The target is ribonuclease VapC from an unclassified member of the Elusimicrobiota; VapC proteins are best known as the toxins of toxin–antitoxin systems. The site is a largely hydrophobic surface made of helices, a strand and neighbouring loops, and the binder is a nanobody. All structures and outcomes here are computed, and none comes from an experiment.

Target sequence: MRLFVDTGALTALNAPRDPYHARAVEFLRSLPAGTSLTTNNLVFAETVTLMAARYGQDAAVRFADGFLASRLWSVVHYADEALERAAVSTMRRFRDKELSFTDAAVIATVKAEDLDGVFGFDEDFARCGLKLYPLP

Starting nanobody: QVKLQESGGGLVQPGESLTLSCAVSVRLSRIFLAGWYRQAPGKQREMVASILFLGVTNYLDSVKGRFTVSRDNTKNTVKLQMNSLKPEDTAIYYCNALILDKGVVQDYWGQGTQVTVSS

Structure prediction before any mutation:
């Protein structure tokens, strides 16, 4: 199984008071060996911004420092111009949704790379035709 | 290739403390999620405590406030401090680690260490 890790998953994992925290941890524990997890710099940036808004600047910086130092995410993809253009096209296609640019880039990546789905909690991914994990 | 080795189990009286250690054969920075599980005779294995790569911890409700999971980067170990032990804590305790190798999940278990709290 090949999953893209979204902002909602990273936020939920790293905030014990997040309403999805327990579900996110349980899902990680349920992952089969051989599961591929990937993310990108847009998701990282969005997560840092969200942590700052919800928990303050100090919490956001601690998250960012720890994430960068962990070496766990050695396969963090950097968005290029082709992805940026695909994200804008995705936003245009789903103009009736309130997709962030980052959400649109995630959708574009999952479709272009034929990934199995998204690890996250934003139902807009499901409404846009992606599989959203963990399942309800 | 990755090996987990538990130590620190033993026989104790109610109210006493133990520290379990899990020696890990790879850098702890490669562990996405580490945890301690226990299995008592005739019961299913249950998660006792877990620690995520950024240090966020989770606990089984019955051990909250008594048990603490931590990472010791100097000794390359995952630890479980168990205070105020009760007979109900008697079980084999297993270390578990989910490790990412180039983004791919690998799942490893230790052999277990016995903890016995006299009744």
């Amino acid at each position: 199984m090949r999953l893209f890790v979204d902002t909602g998953a990273l936020t939920a994992l790293n905030a014990p008071r997040d309403p999805y925290h327990a579900r996110a941890v349980e899902f990680l524990r349920s992952l089969p060996a051989g599961t591929s997890l990937t993310t990108n710099n847009l998701v990282f940036a969005e997560t840092v911004t969200l942590m700052a808004a919800r928990y303050g600047q100090d919490a956001a910086v601690r998250f960012a420092d720890g994430f960068l130092a962990s070496r766990l995410w050695s396969v963090v993809h950097y968005a290029d111009e082709a992805l940026e253009r695909a994200a804008v096209s995705t936003m245009r296609r789903f103009r009736d949704k309130e997709l962030s640019f980052t959400d649109a880039a995630v959708i574009a990546t999952v479709k272009a790379e034929d990934l199995d789905g998204v690890f996250g909690f934003d139902e807009d991914f499901a409404r846009c035709g992606l599989k959203l994990y963990p399942l309800p | 290739q990755v090996k987990l080795q538990e130590s620190g189990g033993g026989l104790v009286q109610p109210g006493e403390s133990l520290t379990l250690s899990c020696a890990v054969s790879v850098r702890l920075s490669r562990i996405f999620l580490a945890g301690w599980y226990r299995q008592a005779p005739g019961k299913q294995r249950e998660m006792v405590a877990s620690i995520l790569f950024l240090g966020v911890t989770n606990y089984l409700d019955s051990v909250k406030g008594r048990f603490t999971v931590s990472r010791d980067n100097t000794k390359n170990t995952v630890k479980l401090q168990m205070n105020s032990l009760k007979p109900e804590d008697t079980a084999i305790y297993y270390c578990n680690a989910l490790i990412l190798d180039k983004g791919v999940v690998q799942d490893y278990w230790g052999q277990g260490t016995q903890v016995t709290v006299s009744s």

Residues are numbered sequentially along each chain, without an antibody numbering scheme. Each round makes mutations in the template, meaning the best nanobody so far, and is judged against it.

Round 1 tests S50P/V105S. In CDR2, Ser50 only grazes target Val25. In CDR3, Val105 forms backbone hydrogen bonds with target Gly34 and Thr35 and rests against Thr35 and Leu37. Predicted binding is reduced. Pro50 meets Val25, and Ser105 keeps the backbone pairing and adds hydrogen bonds, but loses Leu37. Polar bonds may be poor compensation for hydrophobic contact, though proline could also strain CDR2.

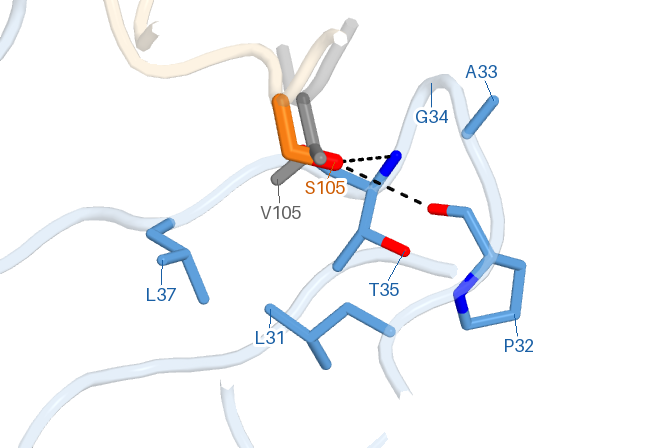
V105S near target Gly34, Thr35 and Leu37, with the old side chain gray, the new one orange and the target's residues blue. Each close-up shows one of several predicted models, with close polar atoms joined by dashes; some don't hold up in repeat predictions, and the text doesn't count them.

Round 2 makes L52F/L100V. Leu52 of CDR2 lies against target Leu13, and Leu100 of CDR3 against target Leu72. The pair is predicted to diminish binding sharply, and no reliable complex emerges. Phenylalanine may be too bulky or valine too short, but the two effects cannot be separated.

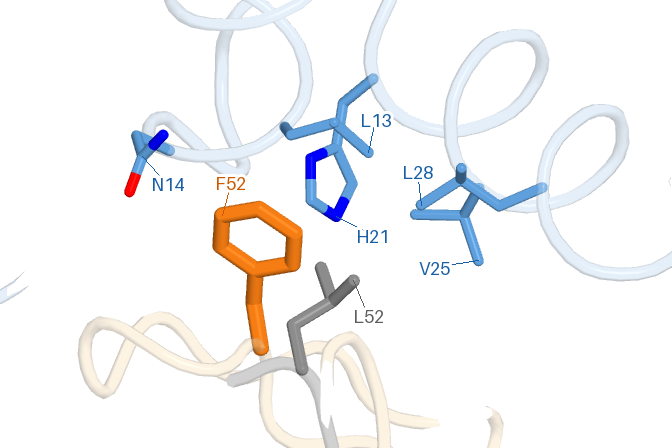
L52F beside target Leu13, His21, Val25 and Leu28.

Round 3 combines S29F/L100M. Ser29 of CDR1 skims the target's Ser70–Leu72 loop, and Leu100 touches Leu72. Predicted binding falls. Phe29 reaches target Arg71 and Met100 spreads across Leu37, Leu72 and Trp73, while nanobody Phe53 loses target Phe67 and Val105 loses Thr35. The gains may come at the expense of the fit nearby.

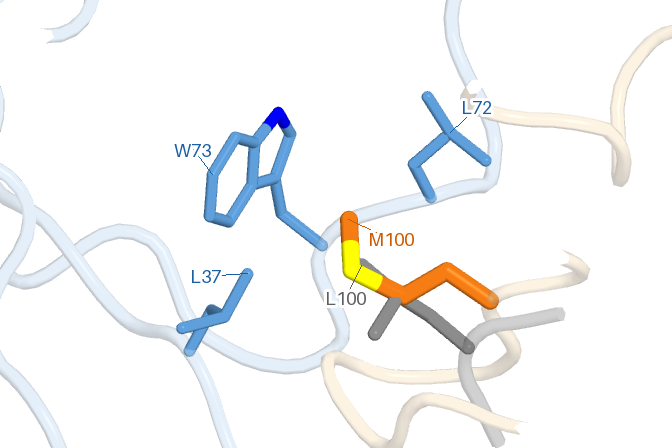
L100M with target Leu37, Leu72 and Trp73.

Round 4, L52Q/L100V, again changes the leucines that touch target Leu13 and Leu72. Predicted binding is greatly reduced, with no dependable placement of the nanobody. Glutamine's polar amide is probably a poor partner for Leu13, but since rounds 2 and 4 share L100V, the valine could explain both.

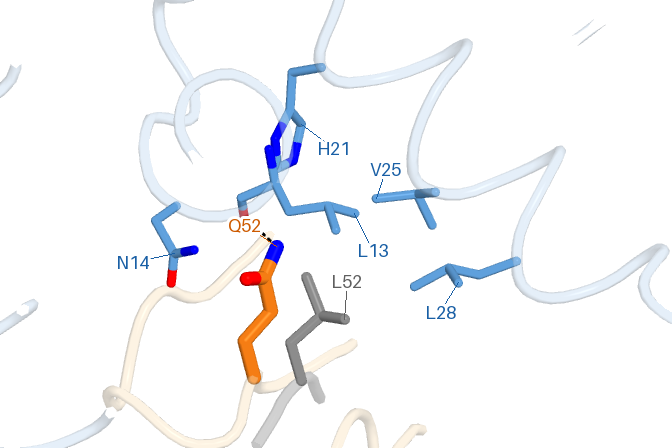
L52Q beside target Leu13, Asn14 and His21.

Round 5 tries G103Y/V105L in CDR3. Gly103 pairs its backbone with target Leu37, while Val105 pairs with Gly34 and Thr35 and touches Thr35 and Leu37. Predicted binding is essentially unchanged, so the template stays. Tyr103 trades the Leu37 bond for one to target Ser74, and Leu105 keeps both its backbone pairing and its contact with Leu37. Gains and losses seem to cancel.

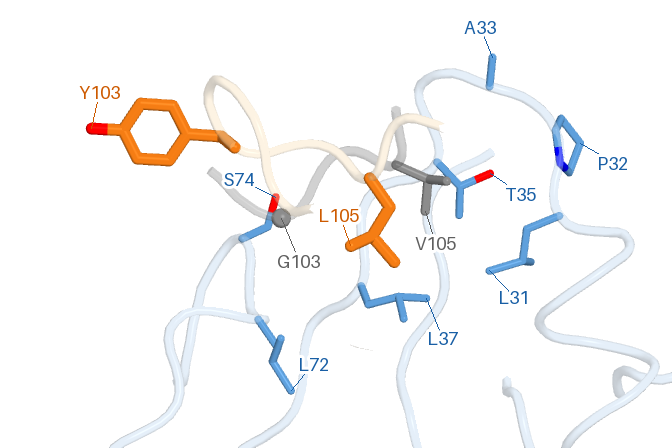
G103Y/V105L near target Thr35, Leu37 and Ser74.

Round 6 introduces L54N/L98E. Leu54 of CDR2 covers target Phe63 and Gly66, and Leu98 of CDR3 touches target Leu28. Predicted binding drops steeply, and the model cannot settle on a complex. Both mutations put polar groups against nonpolar surface, where shedding water would be costly, and either could be responsible.

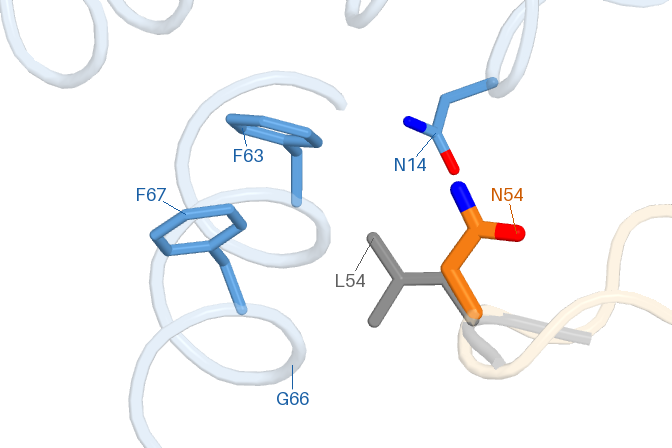
L54N, laid onto the template's pose, near target Phe63, Gly66 and Phe67.

Round 7 makes N58D/L98I. Asn58 of CDR2 touches and hydrogen-bonds to target His21, and Leu98 sits against target Leu28. Predicted binding is improved, and this variant becomes the template. Asp58 keeps both interactions, whereas Ile98 only brushes Leu28 and Arg29, and framework Tyr37 loses its hold on that arginine. A carboxylate may be the stronger hydrogen-bond acceptor for histidine, although neither mutation is tested alone.

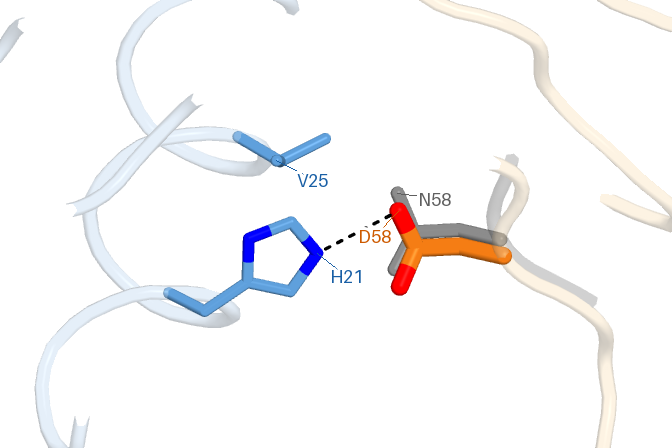
N58D with target His21 and Val25.

Round 8 tests V104N/V105I. Val104 rests on target Gly34; Val105 pairs with the strand and now touches target Leu31 as well as Thr35 and Leu37. The mutations are predicted to diminish binding greatly. Ile105 preserves all of valine's contacts, but Asn104 makes only glancing contact with the strand. Suspicion falls on asparagine, which is polar and less inclined to form a strand than valine.

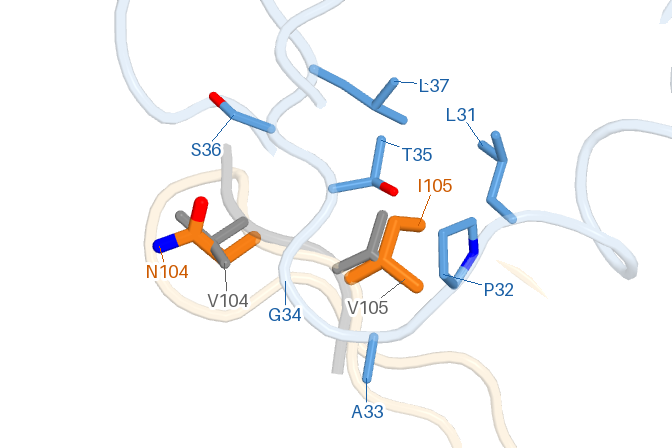
V104N/V105I along target Gly34, Thr35, Ser36 and Leu37.

Round 9 pairs S29D/F53W. Ser29 lies at the fringe of target Ser70 and Arg71, and Phe53 of CDR2 leans on target Leu72. This is predicted to boost binding, and both mutations enter the template. Asp29 forms a salt bridge with Arg71, Trp53 keeps Leu72, and nanobody Phe32 gains target Leu37. Charge pairing and the larger ring are both plausible contributors.

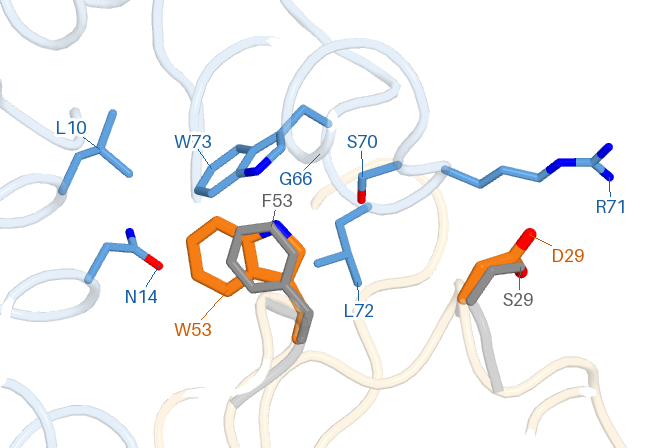
S29D/F53W near target Ser70, Arg71, Leu72 and Trp73.

Round 10 makes D58N/V105D. Asp58 bonds to target His21, and Val105 sits on the strand among target Leu31, Thr35 and Leu37. Predicted binding is severely reduced, and no trustworthy structure results. The starting design docks with Asn58, so the likelier cause is Asp105, which would bury a charge between leucines.

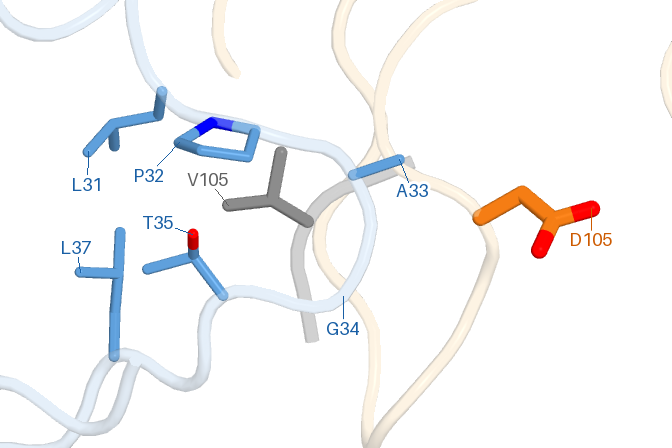
V105D, laid onto the template's pose, near target Leu31, Thr35 and Leu37.

Round 11 alters CDR2 with W53N/V56N. Trp53 touches target Leu72, and Val56 touches target Asn14 and Pro16. Predicted binding is reduced. The nanobody shifts, with Asn53 still on Leu72 and Asn56 retaining only Pro16. Two polar side chains probably seat this loop less well than the hydrophobic pair.

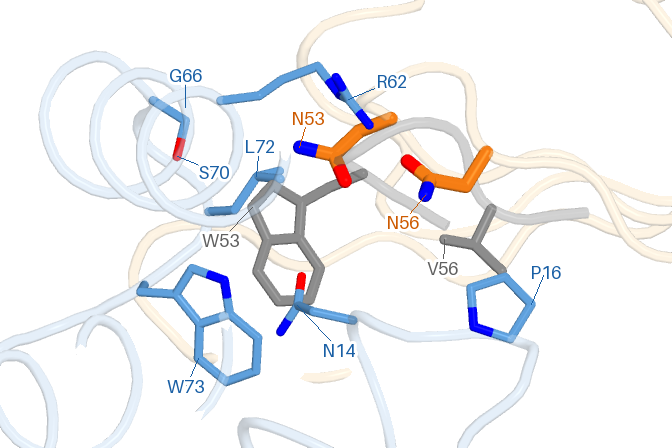
W53N/V56N near target Asn14, Pro16, Leu72 and Trp73.

Round 12 tries F32L/V104I. Phe32 of CDR1 reaches target Leu13, Leu28, Leu37, Leu72 and Trp73, while Val104 touches target Gly34. Predicted binding improves, and the template takes both mutations. Leu32 keeps only Leu28 and Leu72, but Ile104 extends to Ser36 and nanobody Leu100 gains Trp73. The smaller residue at 32 may let its neighbours settle, or the extra strand contact may supply the benefit. A residue that touches more is not necessarily a better fit.

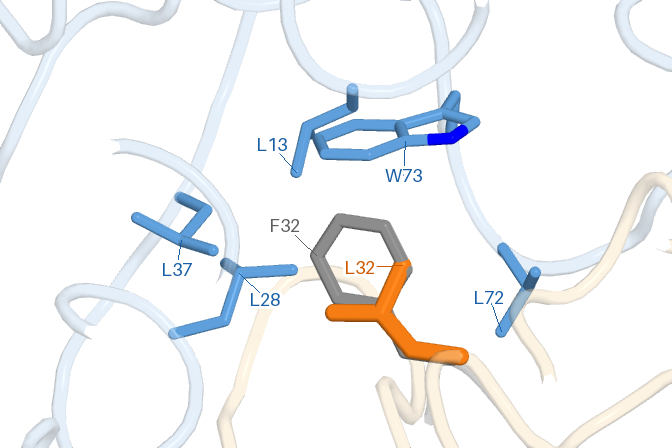
F32L among target Leu13, Leu28, Leu37, Leu72 and Trp73.

Round 13 tests L100M/D101L. Leu100 now nestles against target Leu37, Leu72 and Trp73, whereas Asp101 has no lasting contact. Predicted binding is about the same, and the template is retained. Met100 reproduces leucine's contacts, and Leu101 stays clear of the target. Methionine thus seems acceptable here, which hints that the loss in round 3 owes more to S29F.

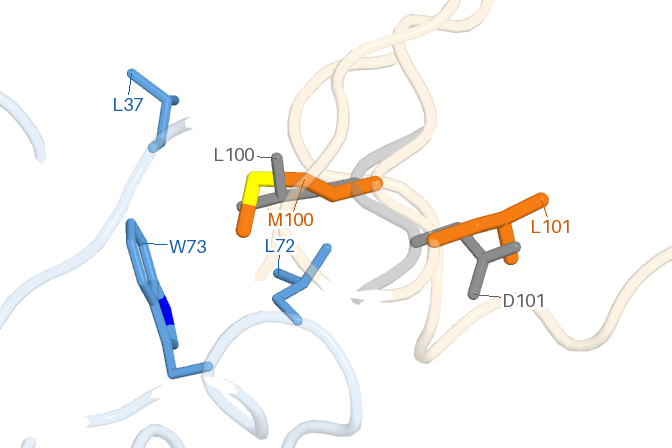
L100M/D101L near target Leu37, Leu72 and Trp73.

Round 14 combines L33F/L100Q. Leu33 of CDR1 lightly brushes target Val25, Leu28 and Arg29, and Leu100 occupies the patch of Leu37, Leu72 and Trp73. Predicted binding is much reduced. Phe33 makes firmer contact with Val25 and Arg29, while Gln100 hydrogen-bonds to the Leu72 backbone but loses Trp73. That bond may not repay burying an amide, though crowding by Phe33 is also possible.

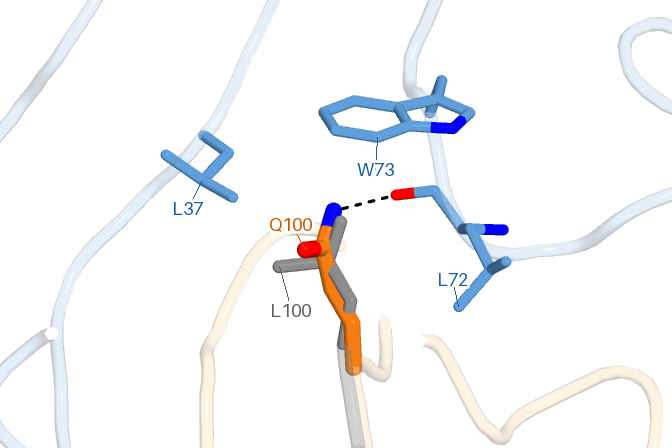
L100Q beside target Leu37, Leu72 and Trp73.

Round 15 makes I31L/L100R. Ile31 of CDR1 hardly reaches target Leu72, and Leu100 lies in its hydrophobic patch. The result is a large loss of predicted binding. Leu31 of the nanobody makes no stable contact. Arg100 keeps all of leucine's partners and bonds to the backbone of target Leu37 and Leu72, so lost contacts do not explain the drop. The cost of burying its charge might.

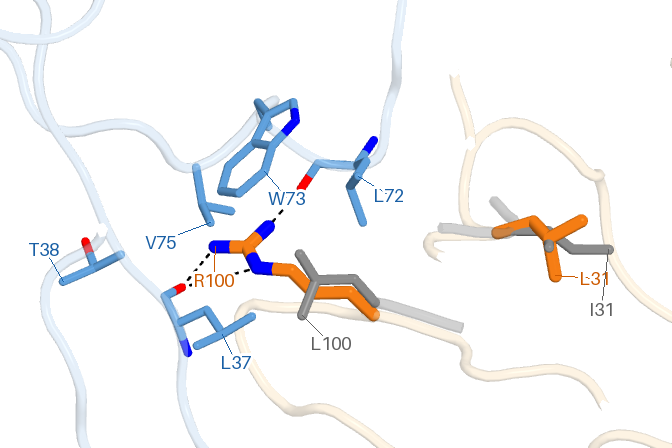
I31L/L100R near target Leu37, Leu72 and Trp73.

Round 16 introduces L32F/L100R. Leu32 touches target Leu28 and Leu72, and Leu100 touches Leu37, Leu72 and Trp73. Predicted binding is again strongly reduced. Phe32 regains Leu37 and Trp73, and Arg100 bonds to the backbone of target Arg71 and Trp73, but both Arg100 and Gly103 lose Leu37. Two large losses with different companion mutations suggest that arginine is unsuited to position 100.

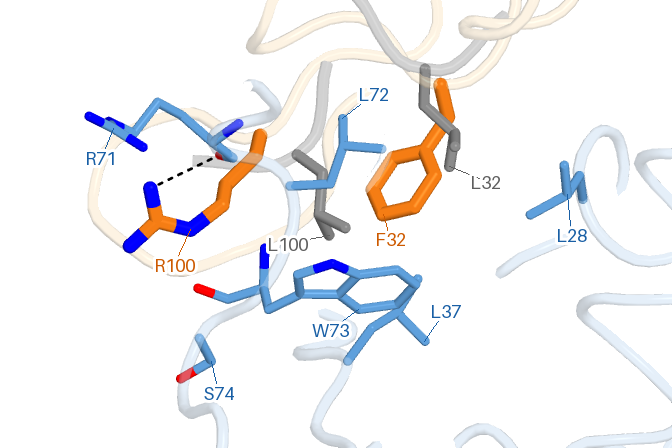
L32F/L100R among target Leu28, Leu37, Arg71, Leu72 and Trp73.

Round 17 tests I31L/I98S. Ile31 grazes target Leu72, and Ile98 now lies against target Arg29. The pair is predicted to diminish binding. Position 31 stays marginal, Ser98 has no persistent contact, and Val105 loses target Leu31. Serine is probably too short to reach the arginine. Because I31L appears in this more moderate loss, it is unlikely to explain round 15 by itself.

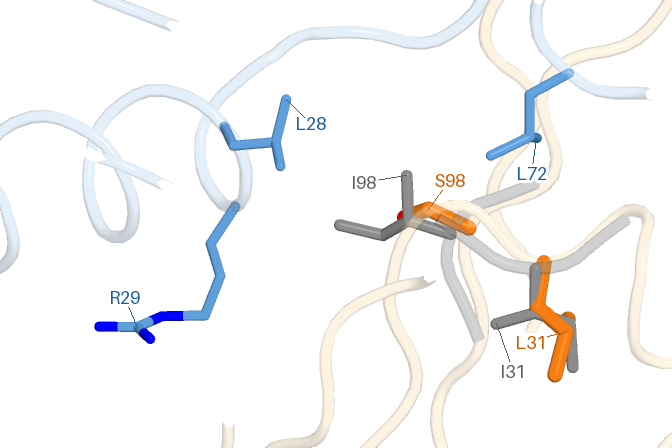
I31L/I98S near target Leu28, Arg29 and Leu72.

Round 18 makes I31Y/L52S. Ile31 sits at the edge of target Leu72, and Leu52 rests on target Leu13. Predicted binding falls sharply. Tyr31 remains peripheral, while Ser52 loses touch with the target and nanobody Trp53 picks up Leu13. The likely cause is a gap where leucine sat, although the tyrosine may contribute.

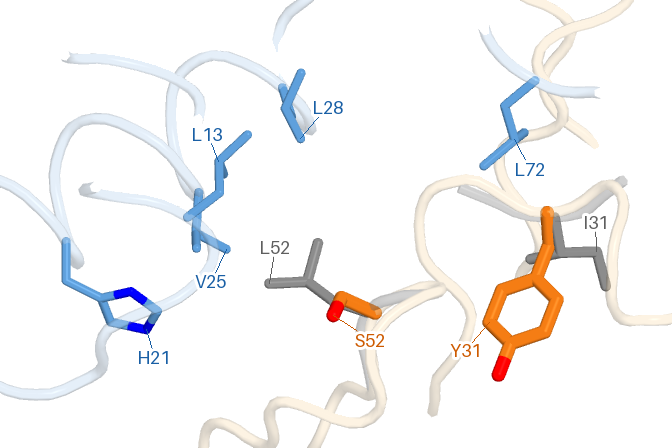
I31Y/L52S near target Leu13, Leu28 and Leu72.

The best design is the template from round 12, carrying S29D/F32L/F53W/N58D/L98I/V104I. Its interface is modelled with confidence, and its predicted binding is greatly improved over the start.

Final nanobody: QVKLQESGGGLVQPGESLTLSCAVSVRLDRILLAGWYRQAPGKQREMVASILWLGVTDYLDSVKGRFTVSRDNTKNTVKLQMNSLKPEDTAIYYCNAIILDKGIVQDYWGQGTQVTVSS

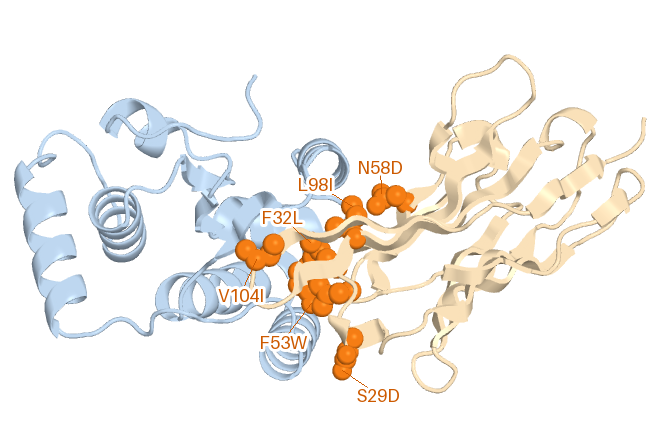
The final complex, with the target pale blue, the nanobody pale orange and the side chains that differ from the start as orange spheres.

For this target, the predictions favor well-fitted hydrophobic side chains across the centre of the site. Nanobody position 100 suits leucine or methionine against target Leu37, Leu72 and Trp73, with Leu32 and Trp53 also meeting Leu72. In CDR2, Leu52 covers target Leu13, Leu54 covers Phe63 and Gly66, and Val56 meets Asn14 and Pro16. In CDR3, Ile98 reaches target Arg29, and the backbones of Gly103 and Val105 pair with the target's strand, supported by aliphatic side chains at 104 and 105.

Polar interactions are favored at the rim: Asp58 bonds to target His21, and Ser50 to target Arg29. Aspartate at nanobody position 29 may help near target Arg71, although that contact is not a firm part of the final interface.

The predictions argue against polar or charged residues at 52, 54, 98, 100, 104 and 105, even where they add hydrogen bonds, and give no support to extra bulk at 32, 33 or 52. Since every mutation is made as part of a pair, these preferences remain inferences, best supported where a pattern recurs, as at position 100.